Designing a minibinder for the transcriptional regulator WhiB

Target, WhiB from Actinomycetota: MMWRQQAACRDSDTNIFFPDSDAQAGPALAICAECPVRDACLEFALTTNQPDGIWGGATETQRRRLRRRRRQAA

Starting binder: SMSPKEREDAATKKYLLKMGKKYLKKLKKFSSKKAKRAVKFLKTLIKNVKKEPMTEQLEHGHMHGLAWAEMVLKKSEAEAAAQ

Structure prediction before any mutation:
């Protein structure tokens, strides 16, 4: 099955995945928590250094932290 | 000469680059926080589309972000027109 058809966010309003602050990320995080391709989405965002948006259940702040942890834990 | 998949991937890349560059140029005229966020996202989109193989993740995520950037542009233009 194609990624686009499996992604839980494919039918959702794009605006909720680009919230104004982390405090408003809840709806996107809830959708990503149910997504069968969540881990692949997060990995994509980490490797392509996405600067904004909710990807794979992670805010940009969380992704910066995850990237730092990966470098230190290597 | 190109397979249907290769032709579809090339068309997707062309669309993302065309619209990404179009919105980037227009959004650079605005200084709002959202406009600056969209500019940064679009610069990253253009770089990734040029550098990375077309995958479903690249297409899906960047189409969502492109739609968001268009919404930011339309809002910015509407606010400017109301002056």
């Amino acid at each position: 099955m194609m990624w686009r058809q499996q992604a839980a966010c494919r039918d959702s309003d794009t605006n909720i995945f680009f919230p104004d602050s982390d405090a408003q990320a809840g709806p996107a995080l809830a959708i990503c928590a149910e997504c069968p391709v969540r881990d692949a989405c997060l990995e994509f965002a980490l490797t392509t250094n996405q600067p904004d948006g909710i990807w794979g259940g992670a805010t940009e702040t969380q992704r910066r932290r995850l990237r730092r942890r990966r470098r230190q834990a290597a | 000469s190109m397979s249907p998949k290769e032709r579809e991937d090339a068309a997707t890349k062309k669309y993302l680059l065309k619209m990404g560059k179009k919105y980037l140029k227009k959004l650079k005229k605005f200084s709002s926080k959202k406009a600056k966020r969209a500019v940064k996202f679009l610069k990253t989109l253009i770089k990734n589309v040029k550098k990375e193989p077309m995958t479903e993740q690249l297409e899906h995520g960047h189409m969502h972000g492109l739609a968001w950037a268009e919404m930011v542009l339309k809002k910015s233009e509407a606010e400017a027109a109301a002056q």

All structures and binding effects described here come from computation, not from measurement.

Step 1. Problem: Binder R37, in helix 2, forms salt bridges with target D20 and D52 and a hydrogen bond to the P19 backbone. Binder H62, in helix 3, rests on target F44. What follows from R to Y at position 37 with H to V at position 62? Solution: The predicted effect is strongly negative, and the binder cannot be placed reliably. Losing a positive charge between acidic residues is a plausible cause, but either substitution could be responsible.

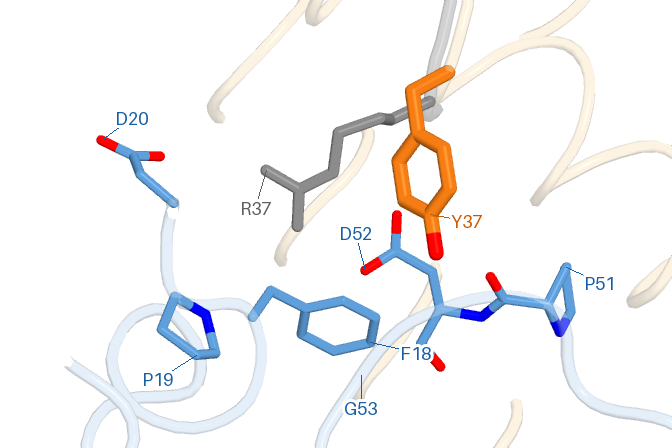
R to Y at position 37, overlaid on the earlier pose near target D20 and D52, with the old side chain gray, the new one orange and target residues blue. Here and below, any dashes link polar atoms that lie close in one sampled model; some don't hold up in repeat predictions, and the text doesn't count them.

Step 2. Problem: In helix 3, binder Q57 lies against target W3 and F44, while binder G61 grazes target W55. How do Q to M at position 57 and G to Y at position 61 fare? Solution: The pair is predicted to be neutral and is not kept. Methionine adds target A40 to the old contacts, and tyrosine meets target F44, Q50 and W55. Covering more surface brings no evident gain here.

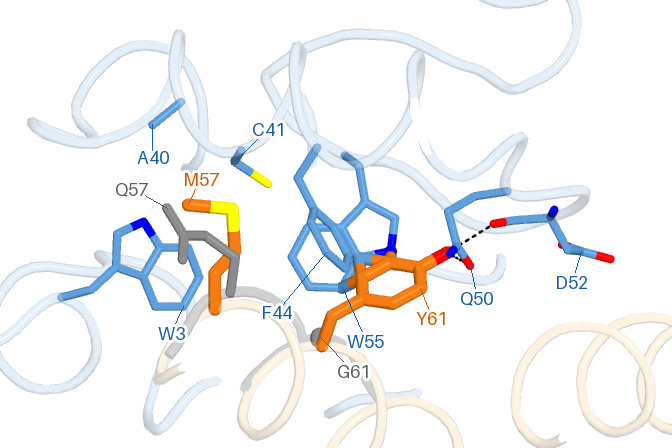
Q to M at position 57 and G to Y at position 61, with target W3, F44 and W55.

Step 3. Problem: Binder E56, in helix 3, touches target M2 and W3 and hydrogen-bonds to the W3 backbone. What does E to H at position 56 do? Solution: The predicted effect is neutral, so glutamate stays. Histidine gives up target M2 but keeps the backbone bond, which may matter more than the charge.

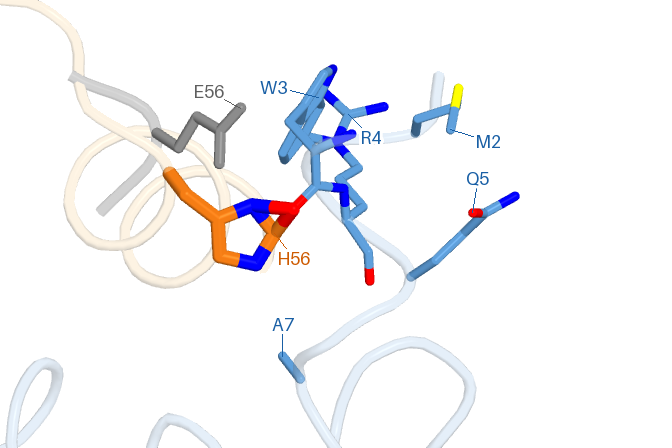
E to H at position 56, beside target M2 and W3.

Step 4. Problem: Binder Q57 sits against target W3 and F44. What about Q to Y at position 57? Solution: This is predicted to be neutral, and the starting sequence remains the working design. Tyrosine adds target A40, as methionine did, while binder H64 slips off target T14. The site seems to tolerate larger side chains without rewarding them.

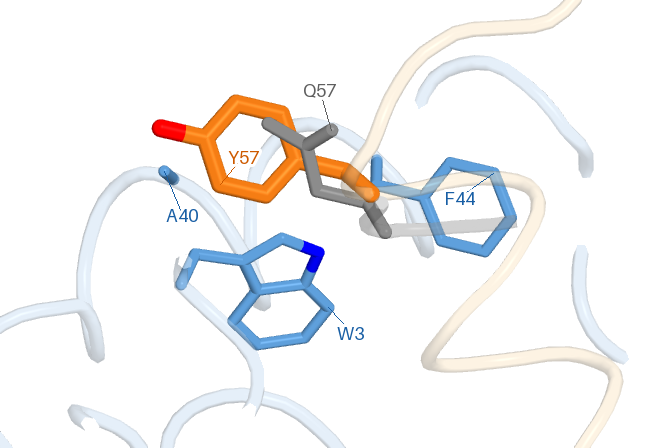
Q to Y at position 57, with target W3, A40 and F44.

Step 5. Problem: Binder L58, in helix 3, leans on target F44. What comes of L to H at position 58? Solution: The substitution is predicted to be beneficial and enters the working design. Histidine still meets target F44, and binder F41 now reaches target P51 and W55, although binder E59 loses its salt bridge to target R4. A flat ring may suit the neighboring phenylalanine and help seat the helices.

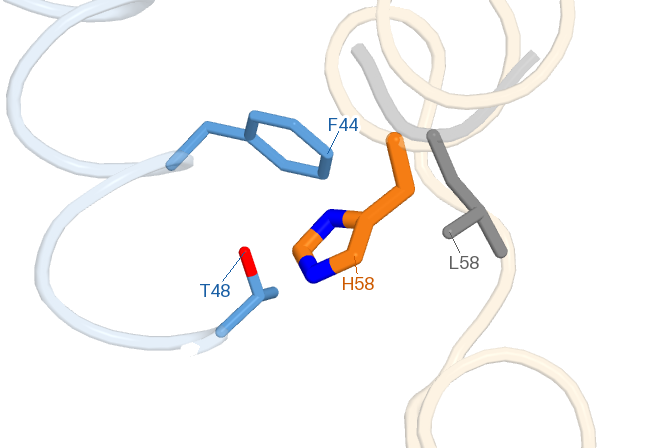
L to H at position 58, near target F44 and T48.

Step 6. Problem: Binder W68, in helix 3, covers target T14 and F18. How does W to Y at position 68 compare? Solution: The predicted effect is negative, so tryptophan stays. Tyrosine retains target F18 but not T14, and binder R37 loses a hydrogen bond to the target's F18 backbone. The smaller ring probably spans this patch less well.

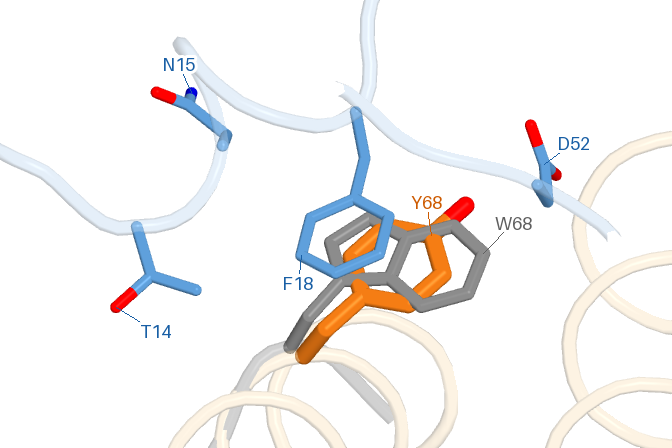
W to Y at position 68, with target T14, N15 and F18.

Step 7. Problem: Binder K34, in helix 2, makes a salt bridge with target D20. What happens with K to H at position 34? Solution: It is predicted to be deleterious and is set aside. The bridge becomes a hydrogen bond, and binder F41 loses contact with target F18, P51 and W55. The cost may lie in that disturbed packing nearby.

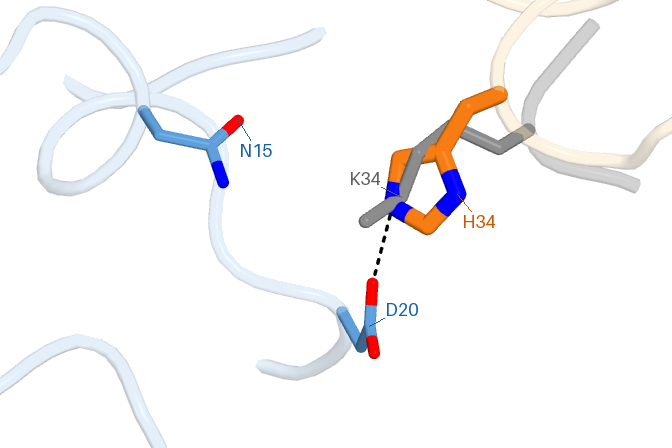
K to H at position 34, near target N15 and D20.

Step 8. Problem: Binder H58 rests against target F44. What is the effect of H to I at position 58? Solution: The predicted effect is negative, and histidine is retained. Isoleucine also touches target F44, but binder F41 parts from target F18 and P51. Both leucine and isoleucine trail histidine, suggesting that ring shape or polarity counts for more than hydrophobicity here.

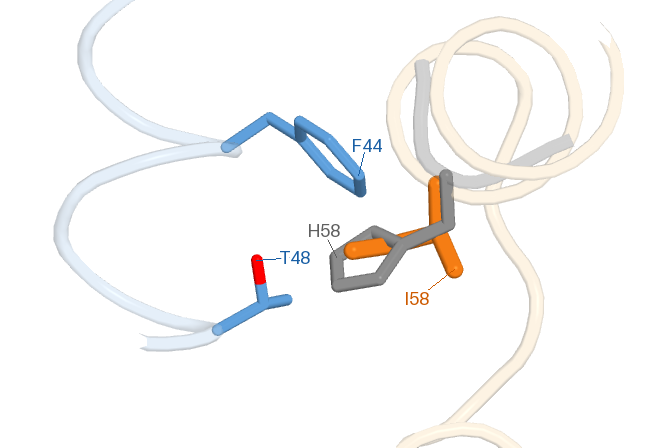
H to I at position 58, near target F44 and T48.

Step 9. Problem: Binder E52, in the loop between helices 2 and 3, has no lasting contact with the target. What does E to Y at position 52 do? Solution: The predicted effect is positive, and the working design takes it up. Tyrosine lies against target T47 and T48 and hydrogen-bonds to the T47 backbone, while binder Q57 gains a bond to the target's A40 backbone. A ring with a polar tip likely suits these partly polar threonines, drawing the loop into the interface.

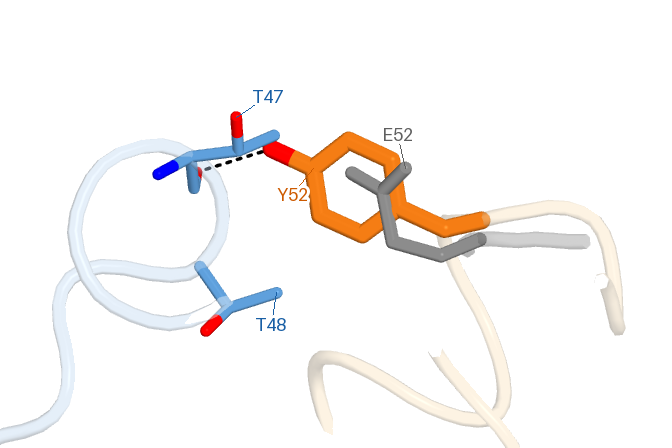
E to Y at position 52, with target T47 and T48.

Step 10. Problem: In helix 3, binder H60 now touches only target W3, and binder M71 touches target N15. How do H to Y at position 60 and M to K at position 71 fare? Solution: Together they are predicted to be beneficial, and both carry forward. Tyrosine fits against target W3, R4, A7 and C9 and hydrogen-bonds to the R10 backbone. Lysine forms a salt bridge with target D13. Fuller packing and charge pairing could each contribute, and this step does not separate them.

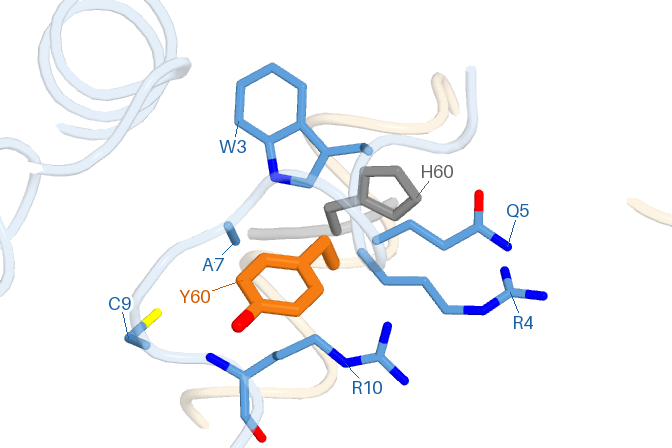
H to Y at position 60, among target W3, R4, A7, C9 and R10.

Step 11. Problem: Binder Y60 reaches from target W3 to the R10 backbone. What does Y to H at position 60 do with binder K71 left in place? Solution: The reversal is predicted to be deleterious, so tyrosine stays. Histidine meets only target W3 and A7 and lacks the backbone bond. This isolates a contribution from tyrosine, probably through its longer reach.

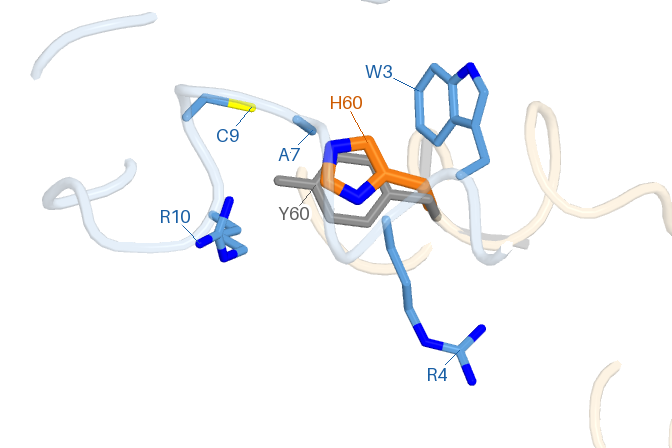
Y to H at position 60, with target W3, A7 and R10.

Step 12. Problem: Binder E56 touches target M2 and bonds to the W3 backbone. Binder Q57 contacts target W3, A40 and F44 and bonds to the A40 backbone. What follows from E to M at position 56 with Q to Y at position 57? Solution: The predicted effect is strongly negative, and neither is kept. Methionine turns to target Q6 and V37, and tyrosine to target V37, A40 and C41. The backbone bonds vanish, as does that from binder N48 to target T48, which may explain the drop. This tyrosine was neutral in step 4, but in an earlier design, so methionine cannot take sole blame.

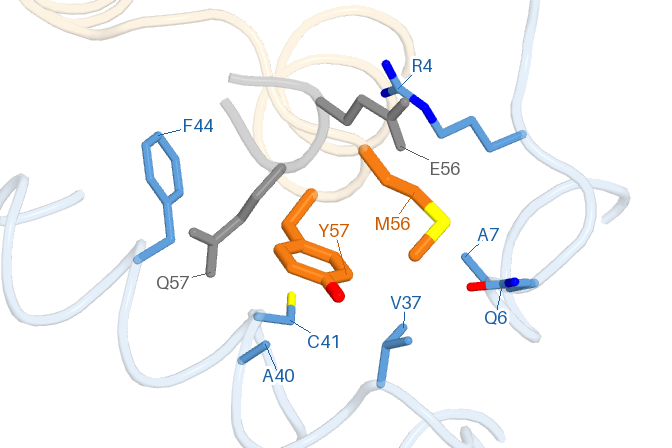
E to M at position 56 and Q to Y at position 57, near target Q6, V37 and A40.

Step 13. Problem: Binder N48, in helix 2, touches target T48 and hydrogen-bonds to its backbone. Binder W68 lies on target N15 and F18, bonding to N15. What about N to L at position 48 with W to L at position 68? Solution: The pair is predicted to be highly deleterious and is dropped. No dependable bound arrangement emerges. Leucine's side chain cannot form hydrogen bonds, so both sites may lose an anchor.

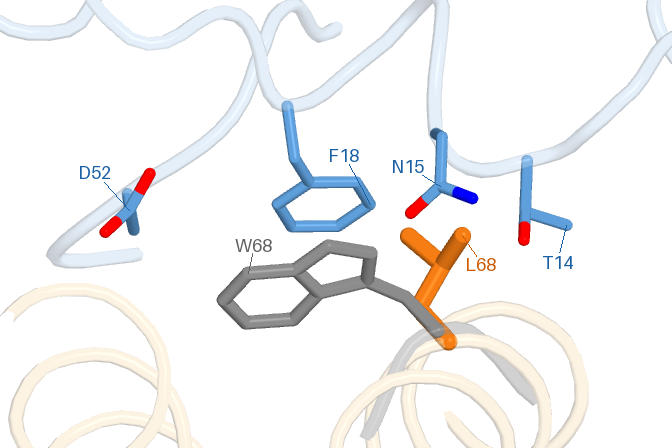
W to L at position 68, overlaid on the earlier pose near target N15 and F18.

Step 14. Problem: Binder F41, in helix 2, contacts target F18, P51 and W55, while binder A67, in helix 3, just brushes target T14. What comes of F to V at position 41 with A to D at position 67? Solution: The predicted effect is positive, and both join the working design. Valine scarcely reaches the target, but aspartate sits against target T14 and hydrogen-bonds to it. Binder R37, H64 and W68 gain packing against target D52, F18 and T14, respectively. The new bond may help, or reduced bulk may let neighbors settle closer; neither substitution is tested alone.

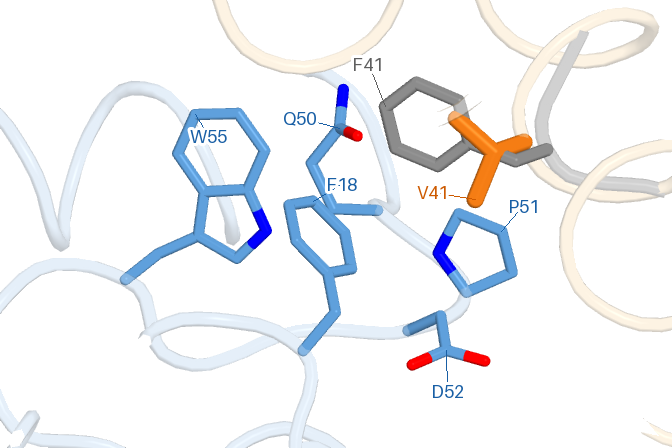
F to V at position 41, with target F18, P51, D52 and W55.

Step 15. Problem: Binder W68 now spans target T14, N15 and F18 and bonds to N15. How does W to R at position 68 fare? Solution: It is predicted to be strongly deleterious, and tryptophan remains. The binder shifts, with arginine meeting target F17 and bonding to the I54 backbone, while binder R37 loses its bridge to target D20. A flexible, charged chain seems a poor stand-in for a broad ring.

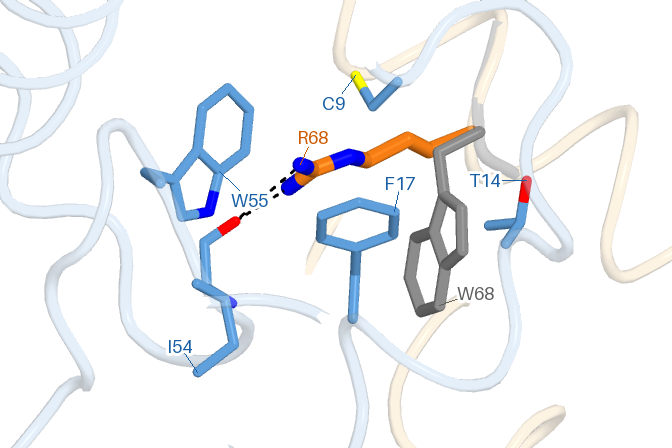
W to R at position 68, with the old binder overlaid on the new pose near target F17 and I54.

Step 16. Problem: Binder K34 still pairs with target D20. What does K to G at position 34 do? Solution: The predicted effect is neutral, and the working design keeps lysine. Glycine makes no persistent contact, so this salt bridge appears dispensable. Its loss alone is therefore unlikely to explain step 7.

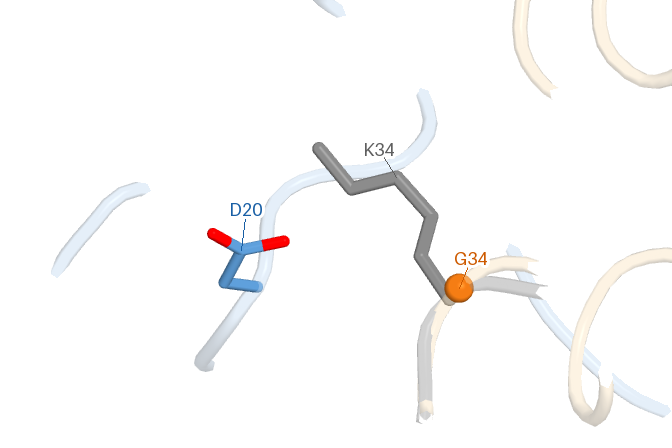
K to G at position 34, beside target D20.

Step 17. Problem: Binder N48 and E56 hydrogen-bond to the backbones of target T48 and W3, respectively. What happens with N to L at position 48 and E to Q at position 56? Solution: The predicted effect is strongly negative, and neither is adopted. Leucine touches target T48 without bonding, glutamine only skims target F44, and binder Y52 loses its hold on target T47 and T48. Lost backbone bonds are a likely cause, though each substitution's share is unknown.

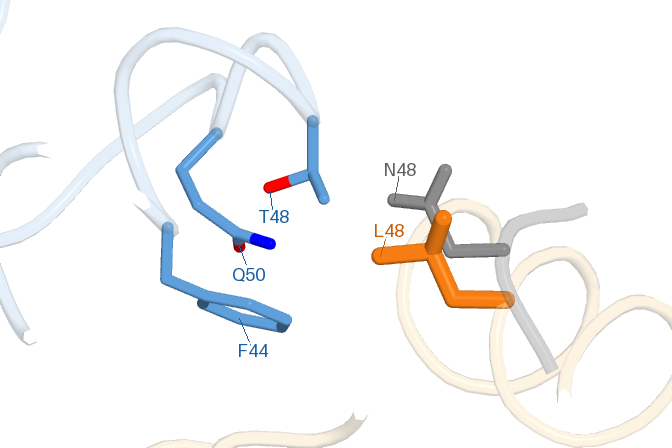
N to L at position 48, near target F44, T48 and Q50.

The best design overall is the one from step 14, predicted to be far better than the start. It carries V41, Y52, H58, Y60, D67 and K71.

Final binder: SMSPKEREDAATKKYLLKMGKKYLKKLKKFSSKKAKRAVKVLKTLIKNVKKYPMTEQHEYGHMHGLDWAEKVLKKSEAEAAAQ

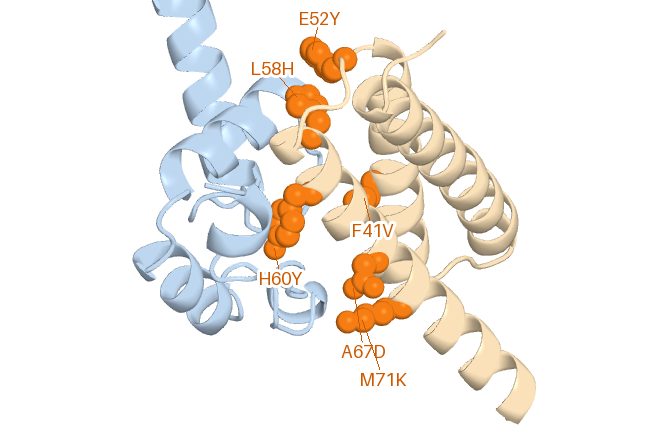
The final complex, with the target pale blue, the binder pale orange and side chains that differ from the start as orange spheres.

Against WhiB, the predictions favor rings at particular binder positions: tryptophan at 68 over target T14, N15 and F18, tyrosine at 60 between target W3 and R10, tyrosine at 52 on target T47 and T48, and histidine at 58 against target F44. Extra bulk at binder positions 57 and 61 brings no predicted gain.

They also favor polar partners for the target's backbone and acidic residues, although this evidence comes mostly from paired substitutions. These are arginine at 37 for target D20 and D52, asparagine at 48 for the target's T48 backbone, and glutamate or histidine at 56 for its W3 backbone. Binder D67, facing target T14, is favored together with a small valine at 41, and binder K71, facing target D13, together with tyrosine at 60. Position 34 can do without its charge.

The predictions argue against histidine at 34, aliphatic side chains at 58, histidine at 60, a smaller or charged residue at 68, and combinations that strip away the hydrogen bonds made from positions 37, 48 and 56.